# Antibody Fv edits against a bacterial toxin

The target, a bacterial toxin or one domain of it: MKYKFDYPEEKNLIIKATRGVGFEEIIEAIESGKVLDDIDHFNKRRYPNQRILIVSIKNKVYAVPYVIDKVRKVRFLKTIYPNRNLKKKYLKI

The starting Fv, with VH and VL each numbered sequentially: VH: EVKLVESGGGLVKPGGSLKLSCAASGFIFSYYWMSWVRQSPEKRLEWVAEVLELPDDKYYPDTVTGRFTISRDNAKNILYLEMSSLRSEDTAMYYCTRVLETDDSIGGFDYWGQGTLVTVSA VL: DILLTQSPASLSASVGETVTITCRASENIYDELAWYQQKQGKSPQLLVYNADDLEEGVPSRFSGSGSDTQFSLKINTLQPEDFGTYYCQHYEPFSYTFGGGTKLEIK

Modelled complex:
């Protein structure tokens, strides 16, 4: 892919503790083709530079907001949260 | 037991500024997304700010864009709302809220403080 | 951008009756809907999330139902402590909207 991933290490520790998933697992899933979609942020007017990766891990679907940092040439992952309705939409259940 | 206590409300003139605080206890504060929700004199509820686990991840509706700033101090377990360029339509009870998370969803507000009243009047 | 329309705006009912309050969404919101109760002079309290999941500590006489665009909150065997205003709320990070409320008065 064009840009590498980066993420805040302190948030990674919190997300692992609260959600049982980390940015490393998300990146591995993305690189192994488990991206279901890459969409605009729901409030595109307010957050035009923020996008959302839809990622499947096992039987869960996660939304992963990120920004493109053109200066550092990275995709900066902001958080990971579960979304049961994205699961229904993309996995048809 | 989860407890959220707001303070800092009061009477302010249009164009003025005010900073609200919310003291949190009974849970690991840094694990939760936190929001501010206000209720107008007409009893309408409106979400006005959210901050994720870390202070830099902030979100607002268009109605308060550029005038309100949410922040959090995870060391002190305090949520803040800085309000500037206040208008009469910002008159409301301001509630500190915690965002509900389950294993497959996030959203809704499972705990609310008692609120702090902000009145913007000439 | 999502509009929630609650019906009715107010209603009166007697203790022991069963009431149903509705919330209609302007778009498909799947099950991303919560219900709140606000008693006079108090802050709102969560009753239902994910459309039909009852929050811990909420009496079983409350139930939520619906999906997509049409949602209901049902209160069986109405009690004196149930009067107040009920709000539905759509949640999608990072966008939250509330219905206009339904005021329930006990006769």
């Amino acid at each position: 892919m064009k840009y590498k991933f980066d993420y805040p290490e302190e948030k990674n520790l919190i997300i692992k503790a609260t959600r049982g998933v980390g940015f490393e697992e998300i990146i591995e899933a993305i690189e192994s083709g488990k991206v279901l979609d890459d969409i605009d942020h729901f409030n595109k007017r307010r957050y035009p530079n923020q996008r959302i990766l839809i990622v499947s891990i096992k039987n869960k679907v996660y939304a992963v907001p990120y920004v493109i940092d053109k200066v550092r040439k990275v995709r900066f992952l902001k958080t990971i949260y579960p979304n049961r309705n994205l699961k229904k939409k993309y996995l048809k259940i | 037991e989860v407890k959220l206590v707001e303070s800092g409300g009061g009477l302010v003139k249009p164009g003025g500024s005010l900073k609200l605080s919310c003291a949190a206890s009974g849970f690991i504060f840094s694990y939760y997304w936190m929001s501010w929700v206000r209720q107008s004199p007409e009893k309408r509820l409106e979400w006005v700010a959210e901050v994720l686990e870390l202070p830099d991840d902030k979100y607002y509706p268009d109605t308060v864009t550029g005038r309100f700033t949410i922040s959090r101090d995870n060391a002190k377990n305090i949520l803040y709302l800085e309000m500037s360029s206040l208008r009469s339509e910002d008159t409301a009870m301001y509630y500190c809220t915690r965002v509900l998370e389950t294993d497959d969803s996030i959203g809704g507000f499972d705990y609310w403080g008692q609120g702090t009243l902000v009145t913007v009047s000439a | 951008d999502i509009l929630l329309t609650q019906s009715p705006a107010s209603l009166s009912a007697s203790v022991g009756e069963t009431v149903t309050i509705t919330c209609r969404a302007s778009e498909n919101i799947y099950d991303e809907l919560a219900w709140y109760q606000q008693k006079q002079g108090k802050s709102p309290q969560l009753l239902v999330y994910n459309a039909d999941d009852l929050e811990e500590g909420v009496p079983s006489r409350f139930s939520g139902s619906g999906s997509d665009t049409q949602f209901s909150l049902k209160i069986n065997t109405l009690q004196p402590e149930d009067f107040g205003t009920y709000y539905c709320q759509h949640y999608e990070p990072f966008s939250y909207t509330f219905g206009g409320g339904t005021k329930l008065e006990i006769k």

All structures and effects here were predicted rather than measured, so real binding could differ.

## 1. VH Asp104→Trp / VL Glu92→Gln

Asp104 in CDR-H3 held target Arg84 through a salt bridge and a backbone hydrogen bond, while Glu92 in CDR-L3 lay against target Phe42. Predicted binding deteriorated after these edits. Trp104 kept the backbone bond and rested against target Lys60 and Arg84, and Gln92 stayed on Phe42. The extra bulk probably failed to compensate for the lost salt bridge.

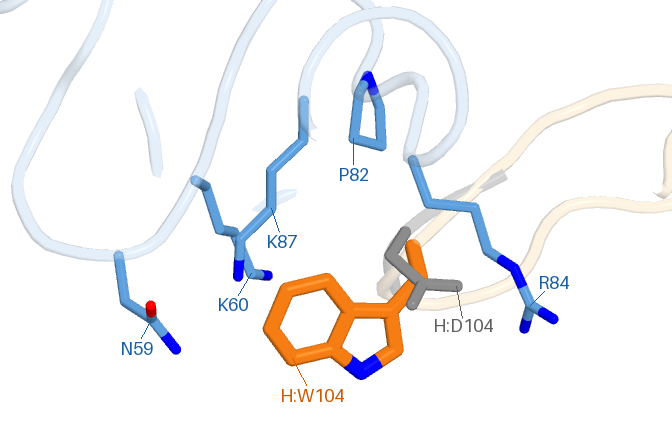
VH Asp104→Trp near target Lys60 and Arg84, with the old side chain gray, the new one orange and target residues blue. Throughout, dashed lines are the polar contacts of just the one model drawn; some don't hold up in repeat predictions, and the text doesn't count them.

## 2. VH Tyr59→Arg / VH Ser105→Leu

Tyr59 in CDR-H2 leaned on target Tyr47 and hydrogen-bonded to Gln50; Ser105 in CDR-H3 grazed target Pro82 and Arg84. This mutant was expected to bind far less avidly. Arg59 kept Tyr47 but lost Gln50 and brought positive charge close to target Lys78, whose salt bridge with VH Asp57 disappeared. Leu105 only skimmed Pro82, so repulsion at 59 seemed the likelier problem.

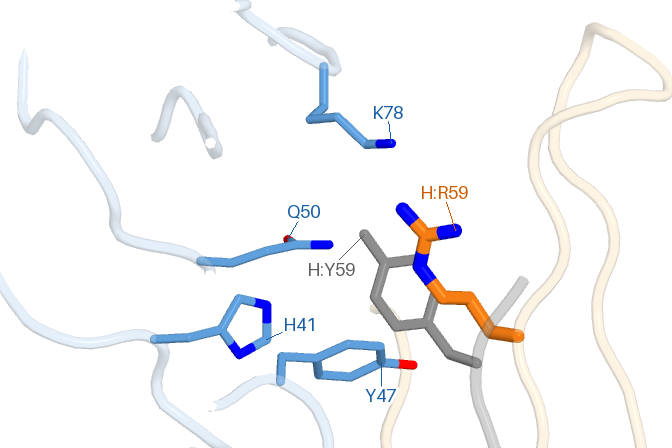
VH Tyr59→Arg beside target Tyr47, Gln50 and Lys78.

## 3. VH Asp104→Leu / VH Ile106→Ser

In CDR-H3, Asp104 paired with target Arg84 and Ile106 rested against target Tyr81. The predicted change in binding was a large decrease. The complex could not be modelled reliably, leaving no new contacts to inspect. Removing both a charge pair and a hydrophobic contact may have left the loop poorly anchored.

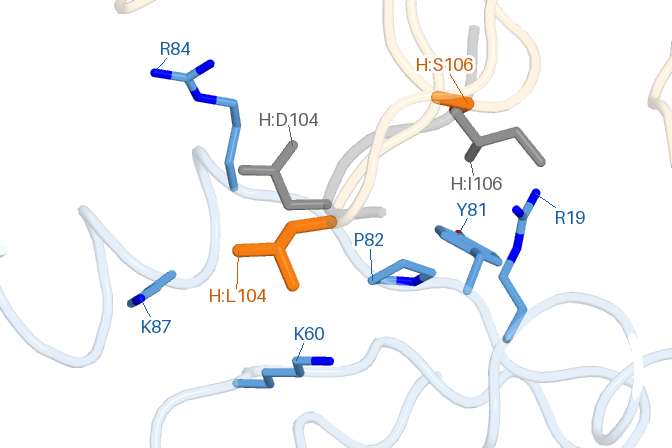
VH Asp104→Leu / VH Ile106→Ser near target Tyr81 and Arg84.

## 4. VH Asp57→Ser

Asp57 in CDR-H2 formed salt bridges with target Lys11 and Lys78. Computed against the incumbent, the edit was positive for binding and was carried forward. Ser57 hydrogen-bonded to Lys11, whose salt-bridge partner became VH Asp56 in place of Glu53 and Asp57. VH Glu53 gained a hydrogen bond to target Thr79 and VH Leu54 reached target Ile14, although VL Asp31 lost target Lys88. Thinning a crowded acidic cluster may have let the loop settle better.

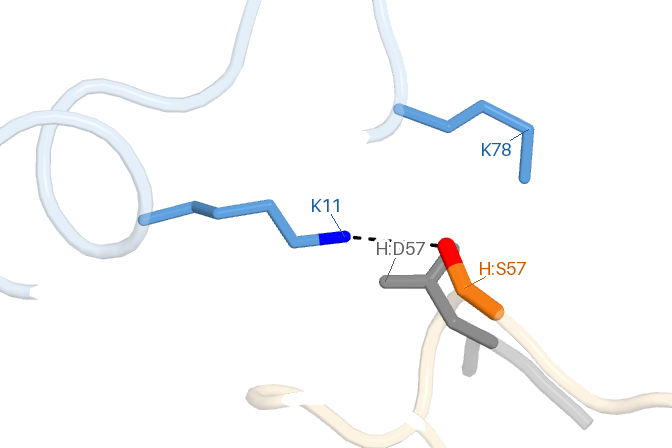
VH Asp57→Ser beside target Lys11 and Lys78.

## 5. VL Asp31→Lys / VL Pro93→Met

Asp31 in CDR-L1 salt-bridged target Arg84 and hydrogen-bonded to Asn85; Pro93 in CDR-L3 sat against target Tyr81. Modelled binding deteriorated sharply. Met93 kept Tyr81 and added target Phe42 and Ile52, but Lys31 lost both polar interactions and approached target Lys88. Reversing the charge beside this basic patch probably outweighed any extra packing.

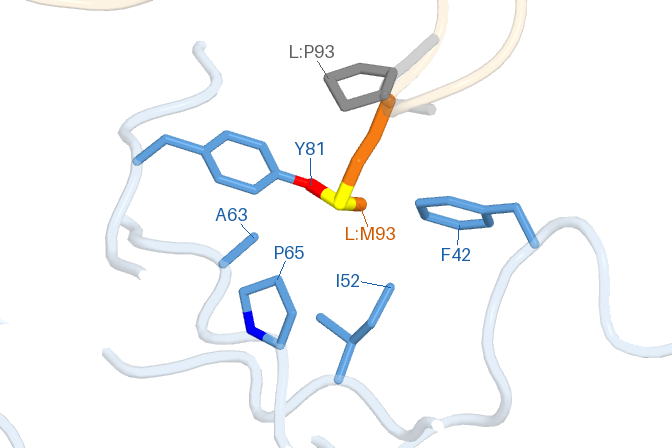
VL Pro93→Met among target Phe42, Ile52 and Tyr81.

## 6. VH Ser105→Lys

Ser105 in CDR-H3 made only glancing contact with target Pro82 and Arg84. With lysine there, the Fv was expected to bind about as before, so the incumbent stayed. Lys105 merely brushed the target from Pro82 to Asn85, suggesting that this side chain contributed little.

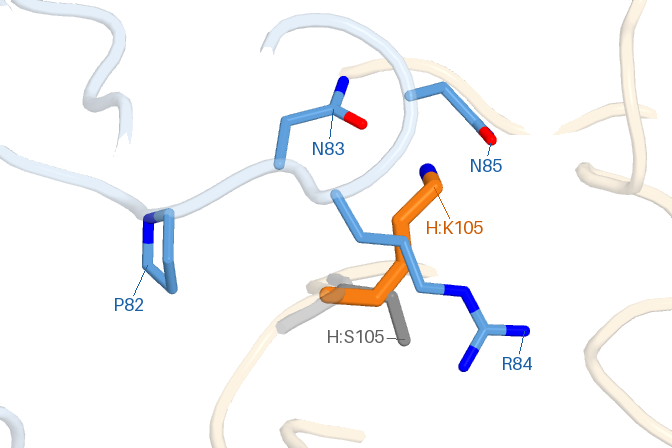
VH Ser105→Lys alongside target Pro82, Asn83, Arg84 and Asn85.

## 7. VH Tyr59→Phe / VL Phe94→Asp

Tyr59 in CDR-H2 now contacted target His41, Tyr47 and Gln50, while Phe94 in CDR-L3 lay against target Pro65. The prediction was a large drop in binding. Phe59, lacking the hydroxyl that could bond to Gln50, kept only Tyr47. Asp94 left Pro65 and just grazed target His41, Asn43 and Tyr47, and CDR-H2 lost its contacts with target Thr79. Either the missing hydroxyl or the replacement of a nonpolar ring with a charge could have been responsible.

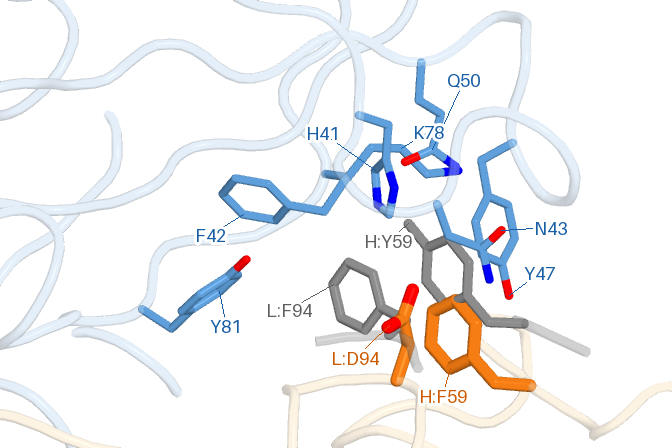
VH Tyr59→Phe / VL Phe94→Asp near target His41, Tyr47 and Gln50.

## 8. VH Trp33→Phe / VH Glu53→Tyr

Trp33 in CDR-H1 rested against target Tyr81. Glu53 in CDR-H2 touched target Ile14, salt-bridged Arg19 and hydrogen-bonded to Thr79. Relative to the incumbent, the computed outcome was strongly negative for binding, and no dependable placement emerged. Shrinking one ring while swapping an acid for a bulky aromatic plausibly disrupted both packing and charge pairing.

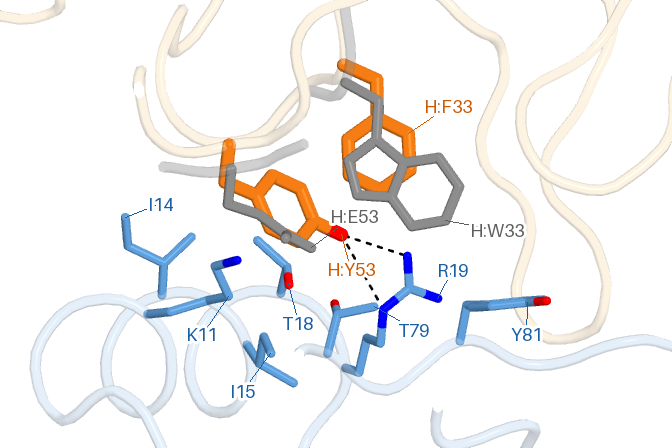
VH Trp33→Phe / VH Glu53→Tyr near target Arg19, Thr79 and Tyr81.

## 9. VH Ser30→Ala / VH Asp56→Ser

Ser30 in CDR-H1 skimmed target Ile14. Asp56 in CDR-H2 salt-bridged target Lys11 and made a backbone hydrogen bond with Lys78. Predicted binding deteriorated greatly. Ala30 behaved much like serine, but Ser56 had no persistent contact, VH Ser57 lost Lys11, and VH Leu54 lost target Glu10 and Ile14. With Asp57 already gone, the loop probably depended on Asp56 to hold Lys11.

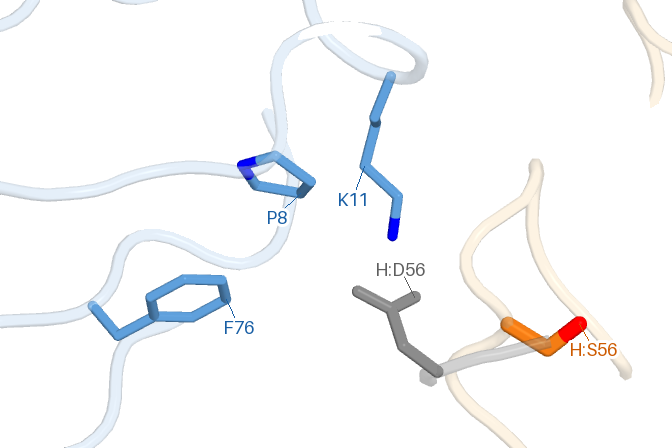
VH Asp56→Ser near target Pro8, Lys11 and Phe76.

## 10. VH Asp103→Gln / VL Glu32→Tyr

Asp103 in CDR-H3 made a backbone hydrogen bond with target Lys60; Glu32 in CDR-L1 hydrogen-bonded to target Asn83 and Asn85. This mutant was expected to bind less avidly. Gln103 kept its bond, while Tyr32 lay along target Asn83 to Asn85, bonding to Asn83 and the Arg84 backbone but no longer to Asn85. The contacts offered no clear explanation, though removing two acids near a basic surface may have hurt.

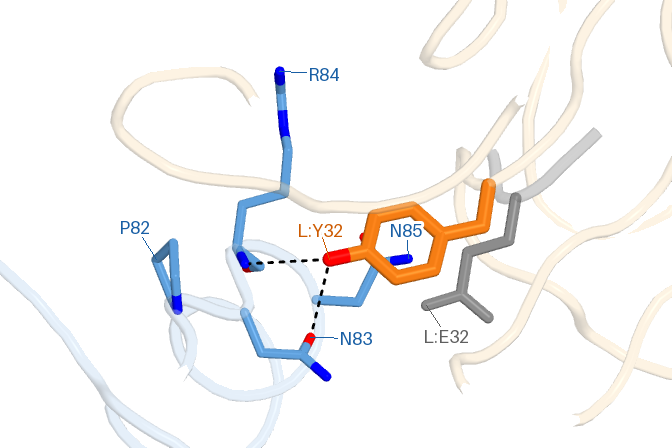
VL Glu32→Tyr beside target Asn83, Arg84 and Asn85.

## 11. VH Lys58→Thr / VH Glu101→Met

Lys58 in CDR-H2 lightly touched target Tyr47, and Glu101 in CDR-H3 salt-bridged target Arg19. Predicted binding increased, and both edits entered the incumbent. Thr58 remained peripheral, while Met101 lay against Arg19 without a charge pair. Methionine may have suited the arginine's aliphatic stem, with VH Glu53 still available to pair its charge. Removing a lysine near a basic target could also have helped.

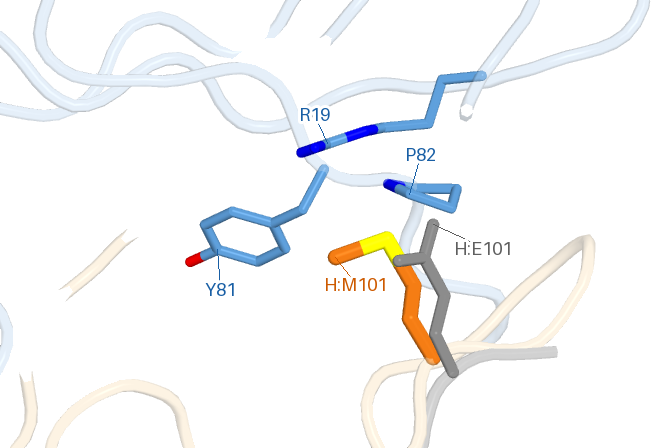
VH Glu101→Met near target Arg19, Tyr81 and Pro82.

## 12. VH Tyr31→Asp / VH Met101→Ile

Tyr31 in CDR-H1 covered target Ala17 and Thr18 on a helix, and Met101 in CDR-H3 leaned on target Arg19. The computed result was far poorer binding than the incumbent's. Asp31 contacted target Ile14 instead, Ile101 hardly reached Arg19, and VH Asp56 lost its salt bridge to target Lys11. Both shorter side chains probably left this stretch of the target less well covered.

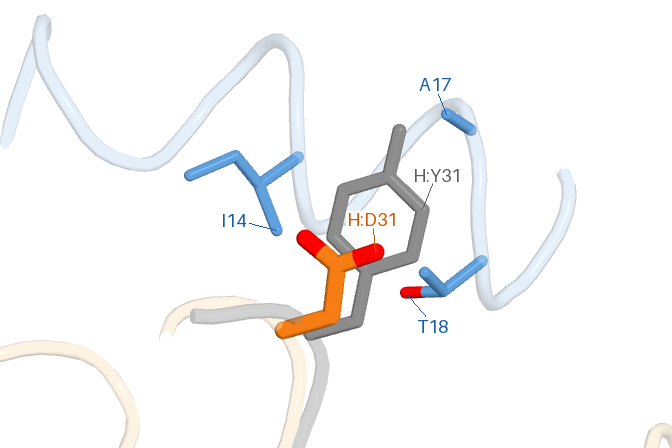
VH Tyr31→Asp beside target Ile14, Ala17 and Thr18.

## 13. VH Ser105→Lys

This CDR-H3 edit came up again in the newer incumbent, where Ser105 still grazed target Pro82 and Arg84. Modelled binding remained comparable, and serine stayed. Lys105 now pressed against target Asn83 and Arg84, placing like charges together, and VL Asp53 lost its Arg84 salt bridge. Added packing and poorer electrostatics may have cancelled out.

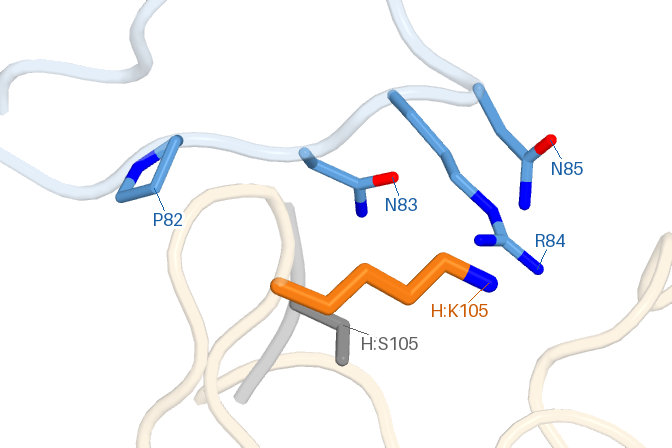
VH Ser105→Lys near target Asn83 and Arg84.

## 14. VH Tyr31→Trp / VL Asp31→Trp

VH Tyr31 in CDR-H1 lay over target Ala17 and Thr18; VL Asp31 in CDR-L1 engaged target Arg84 and Asn85. With two tryptophans, the Fv was expected to bind much less avidly. VH Trp31 preserved the tyrosine's contacts. VL Trp31 touched target Lys88 and made a backbone hydrogen bond with Asn85, but could not salt-bridge Arg84, which seemed the likelier cost.

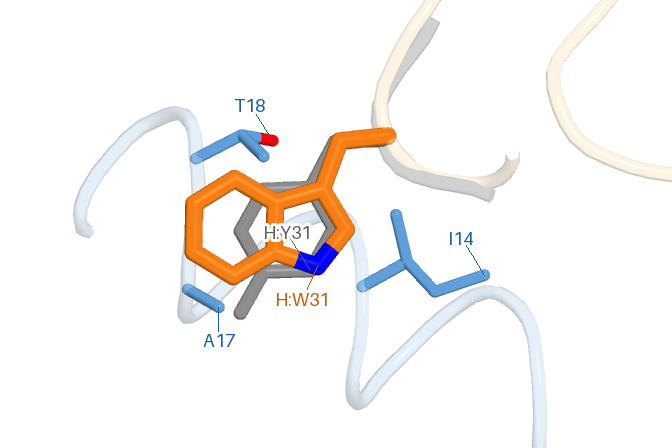
VH Tyr31→Trp over target Ala17 and Thr18.

## 15. VH Pro55→Asn / VL Glu92→Ile

Pro55 in CDR-H2 had no lasting target contact, and Glu92 in CDR-L3 lay against target Phe42. The predicted change was an increase in binding, so both edits were kept. Ile92 offered Phe42 a hydrophobic partner, probably a better match than a carboxylate. Asn55 made no stable contact either, but VH Glu53 gained target Ile15 and VH Asp56 gained target Phe76. Replacing proline may have relaxed the loop, so either edit could have contributed.

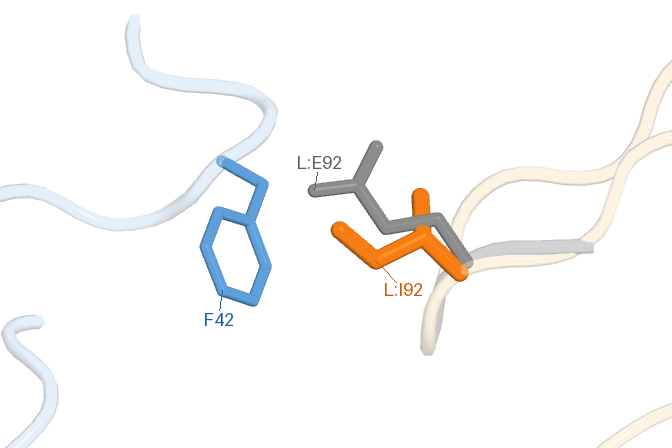
VL Glu92→Ile beside target Phe42.

## 16. VL Asp31→Lys / VL Pro93→Leu

Asp31 in CDR-L1 still held target Arg84 and Asn85, and Pro93 in CDR-L3 still met target Tyr81. Computed against the incumbent, the pair was negative for binding. Lys31 again lost its partners and sat near target Lys88, while Leu93 exchanged Tyr81 for target Ile52. Charge reversal was the common suspect with mutant 5, although both mutants also removed the proline.

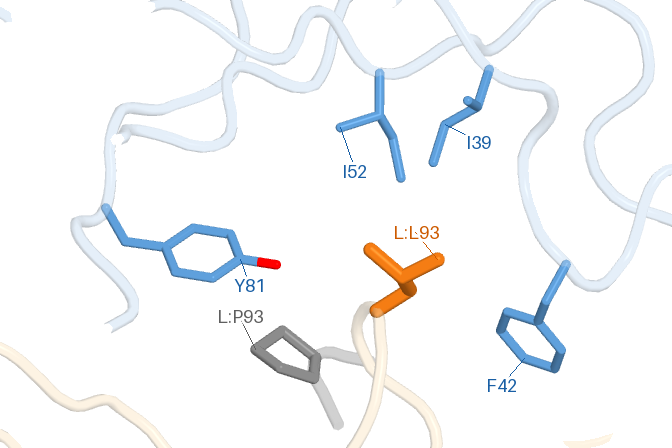
VL Pro93→Leu near target Ile52 and Tyr81.

## 17. VH Glu53→Asn / VH Tyr59→Val

In CDR-H2, Glu53 contacted target Ile14, Ile15, Arg19 and Thr79, while Tyr59 contacted target His41, Tyr47 and Gln50. Predicted binding deteriorated steeply. Asn53 retained only Ile14, and Val59 only Tyr47. These shorter side chains probably lacked the charge and reach needed for the Arg19 salt bridge and the hydrogen bonds to Thr79 and Gln50.

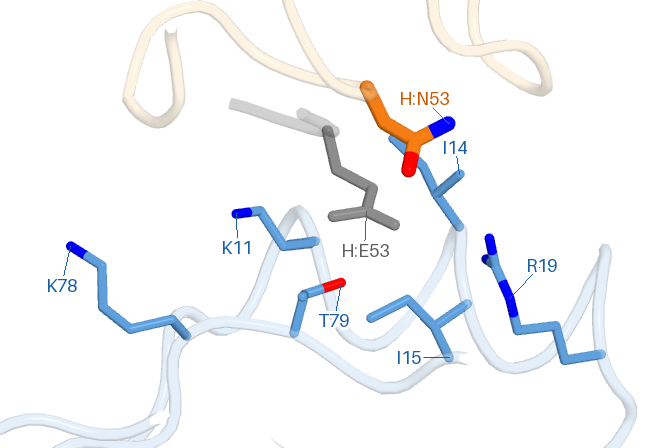
VH Glu53→Asn near target Ile14, Arg19 and Thr79.

## The final design and what this target wants

Mutant 15 was the best overall, with a confidently modelled interface and far better predicted binding than the start. It carried VH Pro55→Asn / VH Asp57→Ser / VH Lys58→Thr / VH Glu101→Met / VL Glu92→Ile.

Its sequence: VH: EVKLVESGGGLVKPGGSLKLSCAASGFIFSYYWMSWVRQSPEKRLEWVAEVLELNDSTYYPDTVTGRFTISRDNAKNILYLEMSSLRSEDTAMYYCTRVLMTDDSIGGFDYWGQGTLVTVSA VL: DILLTQSPASLSASVGETVTITCRASENIYDELAWYQQKQGKSPQLLVYNADDLEEGVPSRFSGSGSDTQFSLKINTLQPEDFGTYYCQHYIPFSYTFGGGTKLEIK

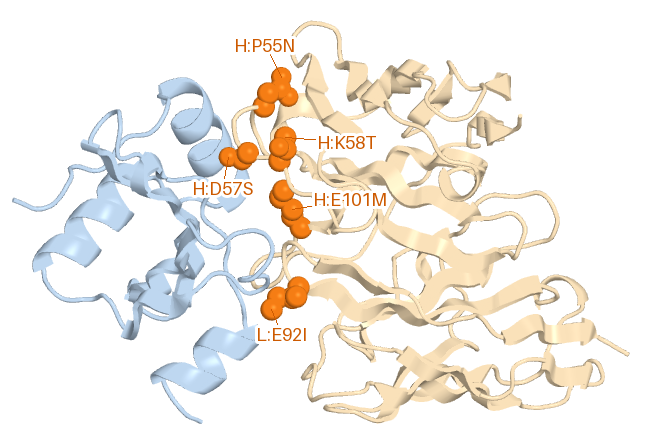
The final complex, with the target pale blue, the Fv pale orange and side chains that differ from the start as orange spheres.

The predictions favored well-placed acids against this basic surface: VH Asp104, VL Asp31 and VL Asp53 around target Arg84, VH Glu53 at Arg19, and VH Asp56 at Lys11. VL Glu32 supplied hydrogen bonds to target Asn83 and Asn85. Not every salt bridge was needed, since the preferred design had a small polar serine at VH 57 and a flexible methionine at VH 101.

Around these charges, the predictions favored close packing: VH Trp33, VH Ile106 and VL Pro93 against target Tyr81, VL Ile92 against Phe42, VL Phe94 against Pro65, and VH Tyr31 over Ala17 and Thr18. At VH 59 they favored tyrosine, with a ring for target Tyr47 and a hydroxyl for Gln50.

Most of these preferences were inferred from paired edits, as only VH Asp57→Ser and the roughly neutral VH Ser105→Lys were tested alone. With that caveat, the predictions argued against placing positive charge near target Lys78 or Lys88, shortening the side chains that carried the packing, and trading the Arg84 salt bridges for bulk.